Designing a minibinder against a barstar domain-containing protein

A phenylalanine on a strand, with leucines and valines nearby, marks the site on our target, a barstar (barnase inhibitor) domain-containing protein from Cyanobacteriota.

The target sequence: MNQHVAFMTSQPSPVVAANRQPTVEKVIEALSGQGIQVFYLDGREIYNKETFLTKAATAMNFPSYFGGNWDAFEECITDLTWYPAEKYVVIYERPDILAQADPTAWQTALDILRAAEEYWQAKNIPLNVFLLN

Our starting binder, 83 residues long: SIIAELRAMVAAGGDNGAHERRLERVARERLAEIEELLAAMRSGLLDEEEEQQAIKQIVKNMNEIIPIPGMLYIVRRRIRAEQ

Predicted starting complex, target first:
Amino acid sequence: MNQHVAFMTSQPSPVVAANRQPTVEKVIEALSGQGIQVFYLDGREIYNKETFLTKAATAMNFPSYFGGNWDAFEECITDLTWYPAEKYVVIYERPDILAQADPTAWQTALDILRAAEEYWQAKNIPLNVFLLN
Amino acid sequence: SIIAELRAMVAAGGDNGAHERRLERVARERLAEIEELLAAMRSGLLDEEEEQQAIKQIVKNMNEIIPIPGMLYIVRRRIRAEQ
Repeated sequence: MNQHVAFMTSQPSPVVAANRQPTVEKVIEALSGQGIQVFYLDGREIYNKETFLTKAATAMNFPSYFGGNWDAFEECITDLTWYPAEKYVVIYERPDILAQADPTAWQTALDILRAAEEYWQAKNIPLNVFLLN
Repeated sequence: SIIAELRAMVAAGGDNGAHERRLERVARERLAEIEELLAAMRSGLLDEEEEQQAIKQIVKNMNEIIPIPGMLYIVRRRIRAEQ
């Protein structure tokens, strides 16, 4: 018996791949199945202004001309015409890392997220931010 | 039922400060349950049916929070107080 082949096939690869999938991703898939557009921010990778803006732009698929500044972020998160939806959810895991490492950036990000929630509420389209530990 | 309670409070025109504190407490309770269910899923101890039930409950809790307007939902209470 070939041990290399047996090792690769003795434990089904789908089970190992499933164990690598983030738990929050399964929740995101379930929410998306209800027609909710979900954006995920992994706060373990976010520790200053630059990393917040980069990760947010990636998560929300901002246009390639995104300028990488706070004004551009606010303009894009209140636009979202490239992701039309009846409901938006932002899941932001470990926001405490940014809050501790770059409090000024954290306060600015929080202010913009609050403004975005109010903006979308005025259009009868909920946008809700879940800050998870 | 939480939505029904909130609608009744708004219709009654009560103290907005007390109403906001109640909404925050309800949201915090739902977020705490979400965090507990996520922790259970991360433990690796749930079988497939138990995991699906946990996901459904997480989504239910999120949907009960989503219609509450004008609030960021914070799991770590001290982040807000310290910022």

That phenylalanine is the target's Phe130, and the binder meets it with its second and third helices. Every structure and outcome here comes from computation, with nothing measured in an assay. Each variant is built on the best design so far, the incumbent, and compared with it.

1. What is the expected outcome of methionine in place of Ile79? Probably unchanged binding, so the incumbent stays. Late in helix 3, isoleucine rests against the target's Pro95, Asp96 and Trp106, whereas methionine finds no lasting partner. Those contacts seem dispensable.

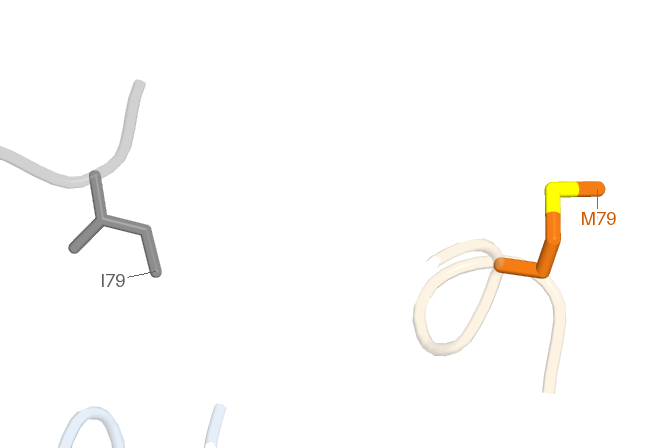
Methionine (orange) in place of Ile79 (gray), with the old binder laid onto the new pose and no target residue (blue in close-ups) near enough to draw. Each close-up shows one of several predicted models, with close polar atoms joined by dashes; the discussion ignores those that don't recur across predictions.

2. Is leucine in place of Val59, together with proline in place of Tyr73, harmful or helpful? Harmful, by prediction, and neither helix 3 swap is kept. Leucine retains the target's Leu31 and adds Ala30. Proline loses tyrosine's packing against the target's Asn128 and Phe130 and its backbone hydrogen bonds with Val129 and Leu131, and the binder shifts. Having no backbone NH to donate, proline is a natural suspect, but we cannot separate the two swaps.

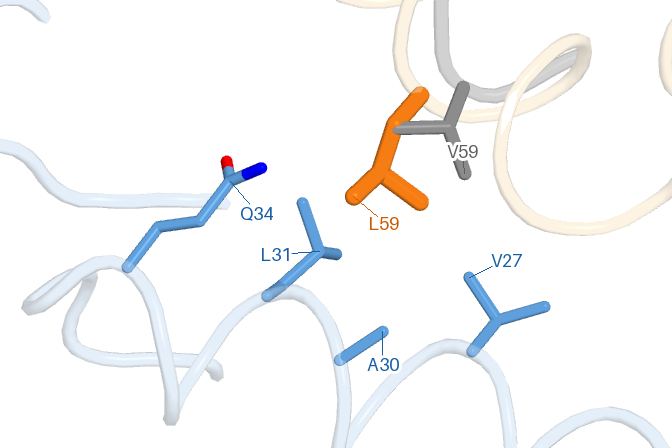
Leucine in place of Val59, beside the target's Val27, Ala30, Leu31 and Gln34.

3. Can you tell me whether phenylalanine in place of Val59 damages the interface? Yes, predicted binding suffers badly, and valine stays. Valine sits against Leu31 on a target helix, while the variant cannot be placed reliably at all. The ring may be too bulky for the space between the helices.

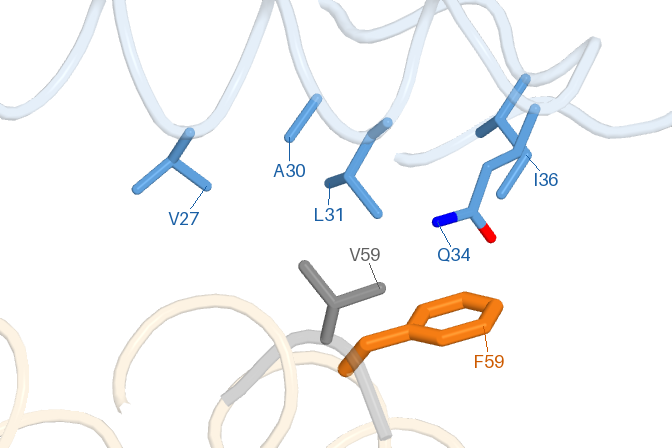
Phenylalanine in place of Val59, with the target's Val27, Ala30, Leu31, Gln34 and Ile36.

4. Is the variant with aspartate in place of Met62 a stronger binder than the incumbent? No, it is predicted to be far weaker and is dropped. From helix 3, methionine reaches the target's Val27, Leu31 and Phe130. With aspartate no dependable arrangement emerges, plausibly because a short, charged side chain would give up water there without gaining a polar partner.

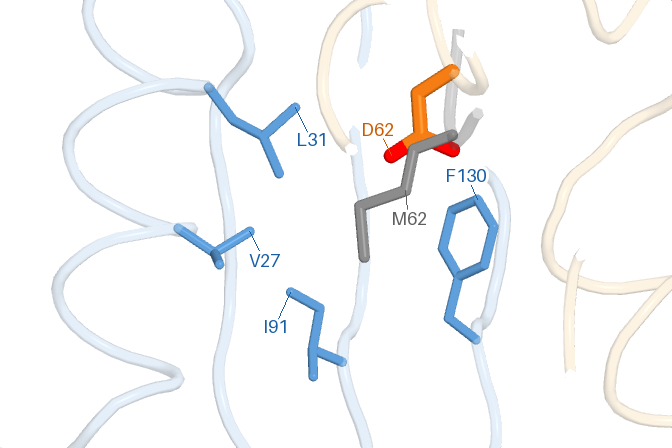
Aspartate in place of Met62, laid onto the earlier pose among the target's Val27, Leu31, Ile91 and Phe130.

5. What should we expect from glutamine in place of Glu35? Improved binding is predicted, and this becomes the incumbent. On helix 2, glutamate only grazes the target's last residue, Asn133; glutamine brushes Leu131 and Leu132 too. Such light contacts explain little, though a neutral amide may sit more comfortably than an acid near the chain's terminal carboxylate.

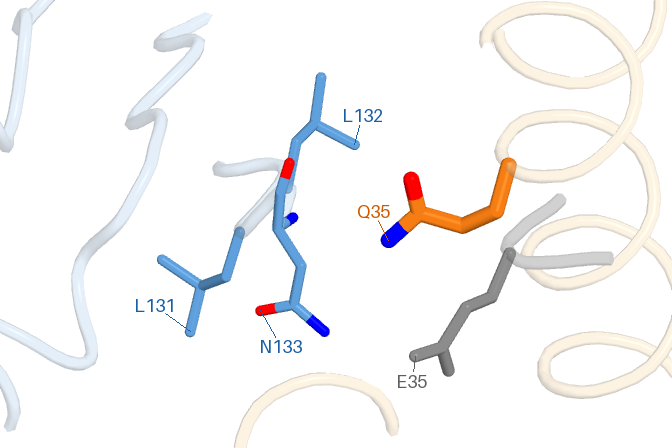
Glutamine in place of Glu35, near the target's Leu131, Leu132 and Asn133.

6. Does glutamine in place of Leu38 help or harm? It harms modelled binding, so leucine remains. This helix 2 leucine lightly touches the target's Thr23, Val27 and Leu132. Glutamine presses on Leu132, but helix 3 loses packing against the target's Lys26 and Leu31. A polar amide probably suits this largely hydrophobic spot poorly.

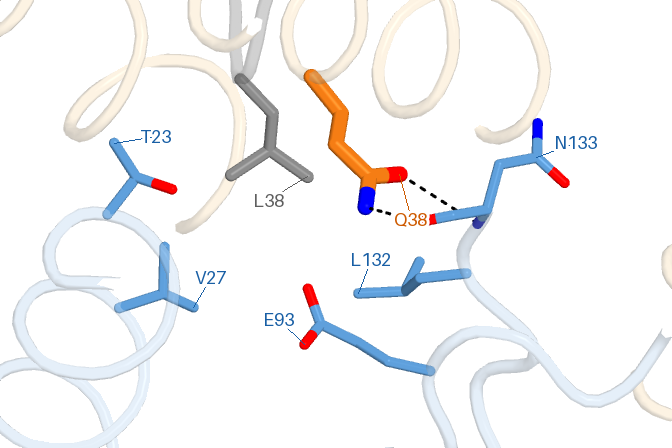
Glutamine in place of Leu38, with the target's Thr23, Val27, Glu93, Leu132 and Asn133.

7. Would you say glycine in place of Arg76 damages the interface? No, predicted binding holds, and the incumbent stands. The swap removes a helix 3 positive charge near the target's Arg114, and glycine just skims Asn133. The binder shifts and gains hydrogen bonds to the target's Gln21, Glu118 and Val129. The contacts do not explain why this brings no benefit.

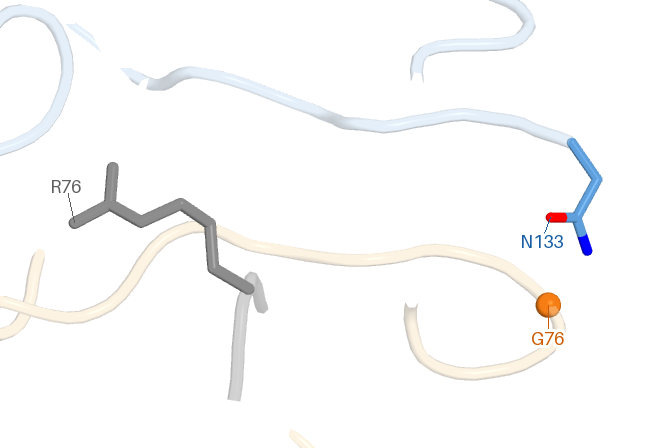
Glycine in place of Arg76, near the target's Asn133, with the old binder laid onto the new pose.

8. Does histidine in place of Asn63 make a stronger binder? No, it is computed to be equivalent, and we keep asparagine. Although the binder shifts, either residue hydrogen-bonds from helix 3 to the target's Gln34, so the two appear to do the same job.

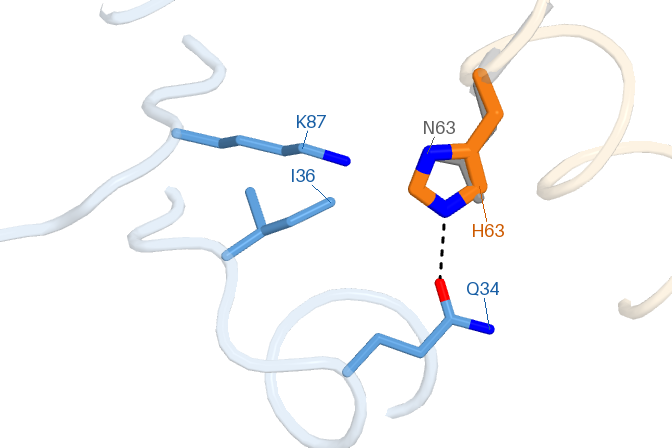
Histidine in place of Asn63, beside the target's Gln34, Ile36 and Lys87.

9. What is the likely outcome of alanine in place of Leu38? Greatly diminished binding, in the model, so leucine stays. Alanine brushes the target's Thr23 but no longer reaches Val27 or Leu132. The binder moves, and a new hydrogen bond from its Gln35 to the backbone of the target's Asn133 does not compensate. Taken with the glutamine variant, this suggests that position 38 needs both bulk and hydrophobicity, however light its contacts look.

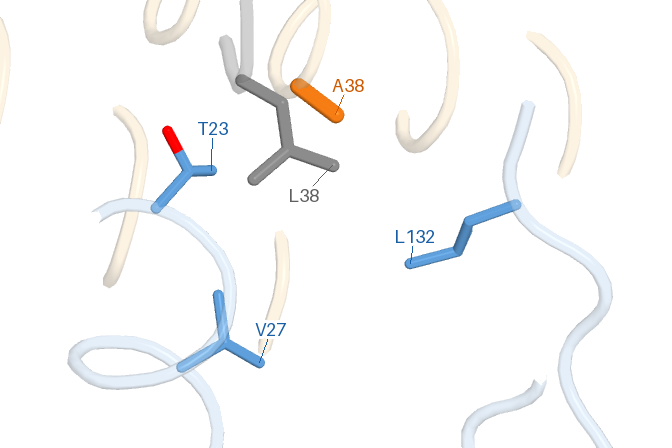
Alanine in place of Leu38, with the target's Thr23, Val27 and Leu132.

10. Is phenylalanine in place of the binder's Leu31 harmful or helpful? Very helpful, the prediction says, and we have a new incumbent. From helix 2, leucine lies against the target's Phe130, while phenylalanine covers Leu132 as well. In the shifted pose, the binder's Leu38 also settles onto Leu132, and its Met41 makes a backbone hydrogen bond to the target's Arg20. The broad ring probably fits this hydrophobic strand surface more fully.

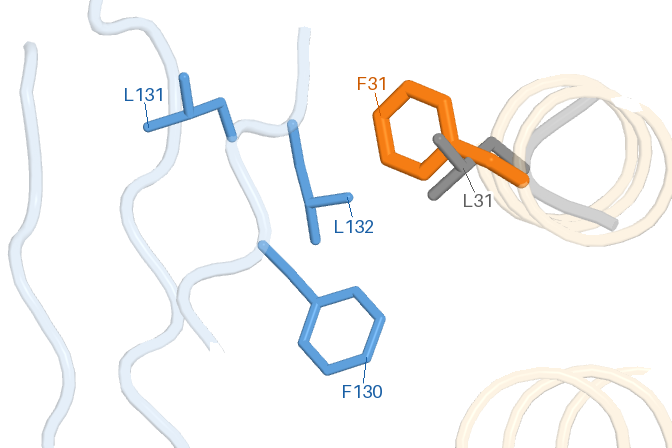
Phenylalanine in place of the binder's Leu31, beside the target's Phe130, Leu131 and Leu132.

11. Can you tell whether tryptophan in place of Gly70 hurts the interface? No, binding is expected to hold, and the incumbent is unchanged. Glycine, on helix 3, scarcely meets the target's Gln121, whereas tryptophan leans on it. Laying a large ring against a flexible polar side chain apparently earns little.

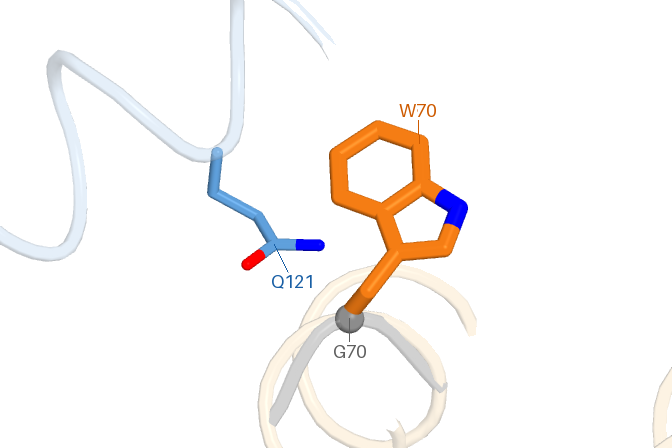
Tryptophan in place of Gly70, by the target's Gln121, with the old binder laid onto the new pose.

12. Is the variant with valine in place of Ile55 and asparagine in place of Pro69 stronger than the incumbent? Yes, it is predicted to be stronger, and both helix 3 swaps carry forward. Valine keeps isoleucine's contact with the target's Lys26 and adds Val27. Asparagine hydrogen-bonds to the target's Asn128, which proline only grazes. Elsewhere, the binder's Gln35 gains a hydrogen bond to the target's Asn133, while its Met41 loses contact. Closer packing, the new amide or both could be responsible.

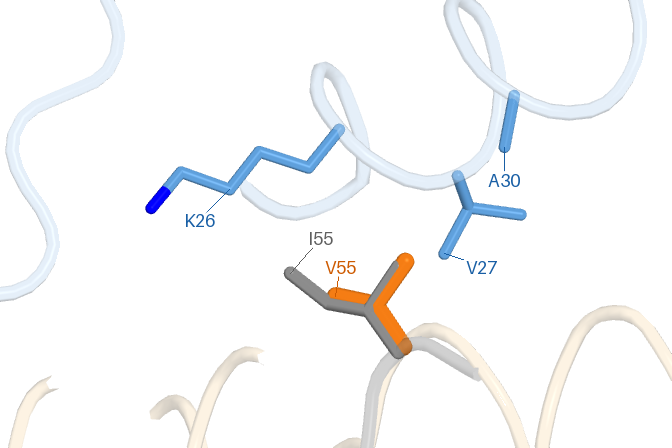
Valine in place of Ile55, with the target's Lys26, Val27 and Ala30.

13. What do you expect of phenylalanine in place of Ile34? Diminished binding is predicted, so isoleucine stays. From helix 2, isoleucine hardly reaches the target's Leu132, while the ring lies against both Phe130 and Leu132. However, the binder's Gln35 loses its packing on Leu132 and its hydrogen bonds to the target's Asn133. The added bulk may displace a useful neighbor.

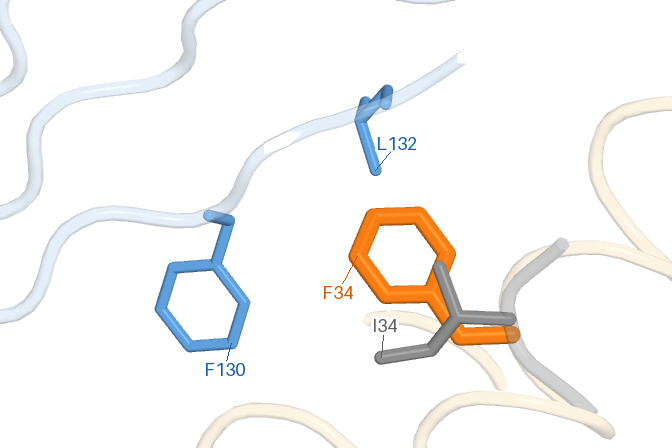
Phenylalanine in place of Ile34, beside the target's Phe130 and Leu132.

14. Does asparagine in place of Glu48 harm or help? Neither, according to the model, and the incumbent remains. Neither residue at this helix 3 position keeps in touch with the target, which probably explains why the charge matters so little.

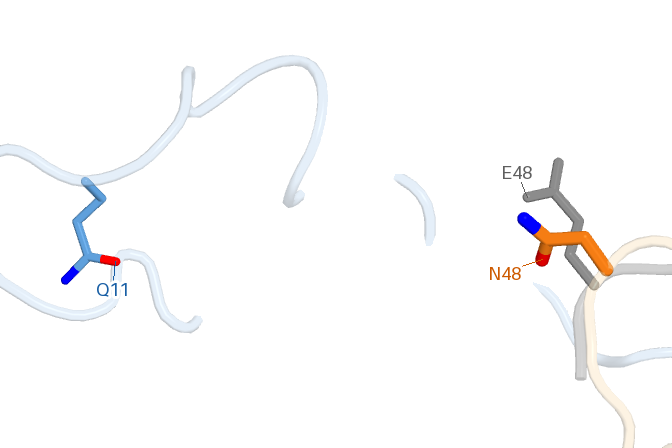
Asparagine in place of Glu48, with the target's Gln11.

15. Would glutamine in place of Glu51 damage the interface? No, computed binding holds, and we stay with the incumbent. The salt bridge from helix 3 to the target's Lys26 becomes a hydrogen bond. A neutral polar partner seems to serve this lysine about as well as a charged one.

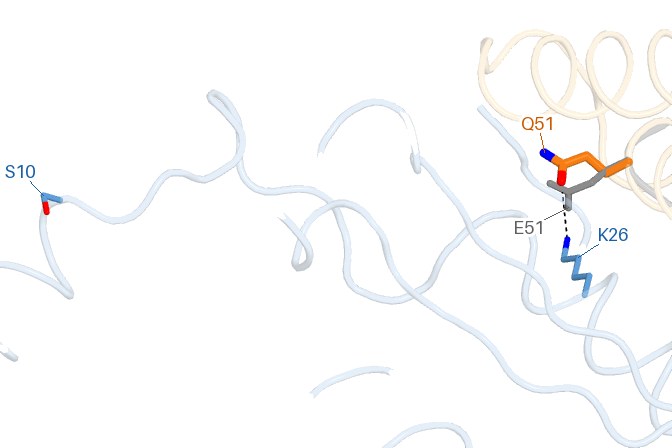
Glutamine in place of Glu51, near the target's Ser10 and Lys26.

16. Do glutamate in place of Met62 and phenylalanine in place of Tyr73 give a stronger binder? No, a far weaker one by prediction, and both are discarded. Glutamate leaves methionine's partners, the target's Val27 and Phe130, for Leu31 and a salt bridge with Lys87. The ring at position 73 moves from the target's Glu118, Gln121 and Ala122 to Asn124. As the binder shifts, its Phe31 loses the target's Leu132 and its Gln35 loses the bonds to Asn133. The aspartate variant points to charge at position 62 as the cause, though the other swap may contribute.

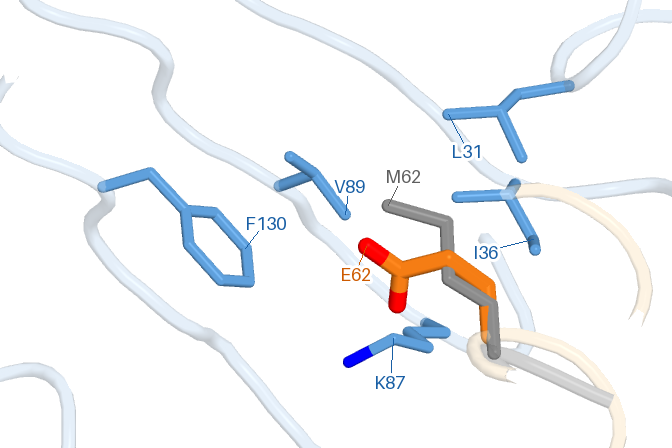
Glutamate in place of Met62, with the target's Leu31, Ile36, Lys87, Val89 and Phe130, and the old binder laid onto the new pose.

The best design overall is variant 12, predicted to bind far better than the start. It carries phenylalanine in place of Leu31, glutamine in place of Glu35, valine in place of Ile55 and asparagine in place of Pro69.

Its sequence: SIIAELRAMVAAGGDNGAHERRLERVARERFAEIQELLAAMRSGLLDEEEEQQAVKQIVKNMNEIIPINGMLYIVRRRIRAEQ

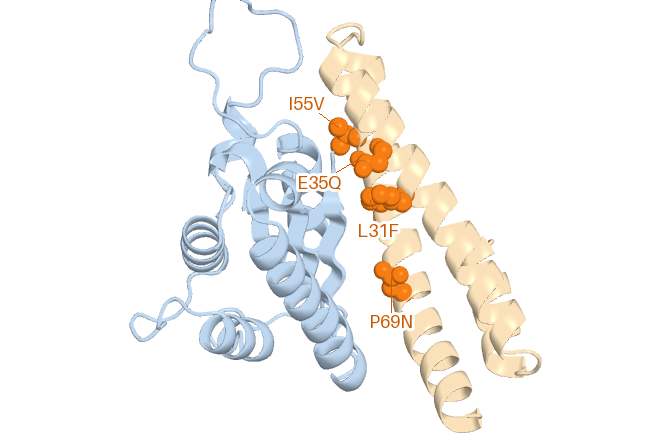
The final complex, with the target pale blue, the binder pale orange and the side chains that differ from the start as orange spheres.

So what does this target want from a binder? The predictions favor hydrophobic cover for its Val27, Phe130 and Leu132. On the binder, that means an aromatic ring at 31, leucine at 38, methionine at 62 and compact branched side chains at 55 and 59. Around this core they favor neutral amides: glutamine at 35 for the target's Asn133 and perhaps asparagine at 69 for its Asn128, although the gain at 69 cannot be separated from that at 55. Binder positions 51 and 63 accept other hydrogen-bonding residues, and the swaps at 48, 70, 76 and 79 make little difference.

The predictions disfavor negative charge at binder position 62, a small or polar residue at 38, phenylalanine at 34 or 59, and possibly proline at 73.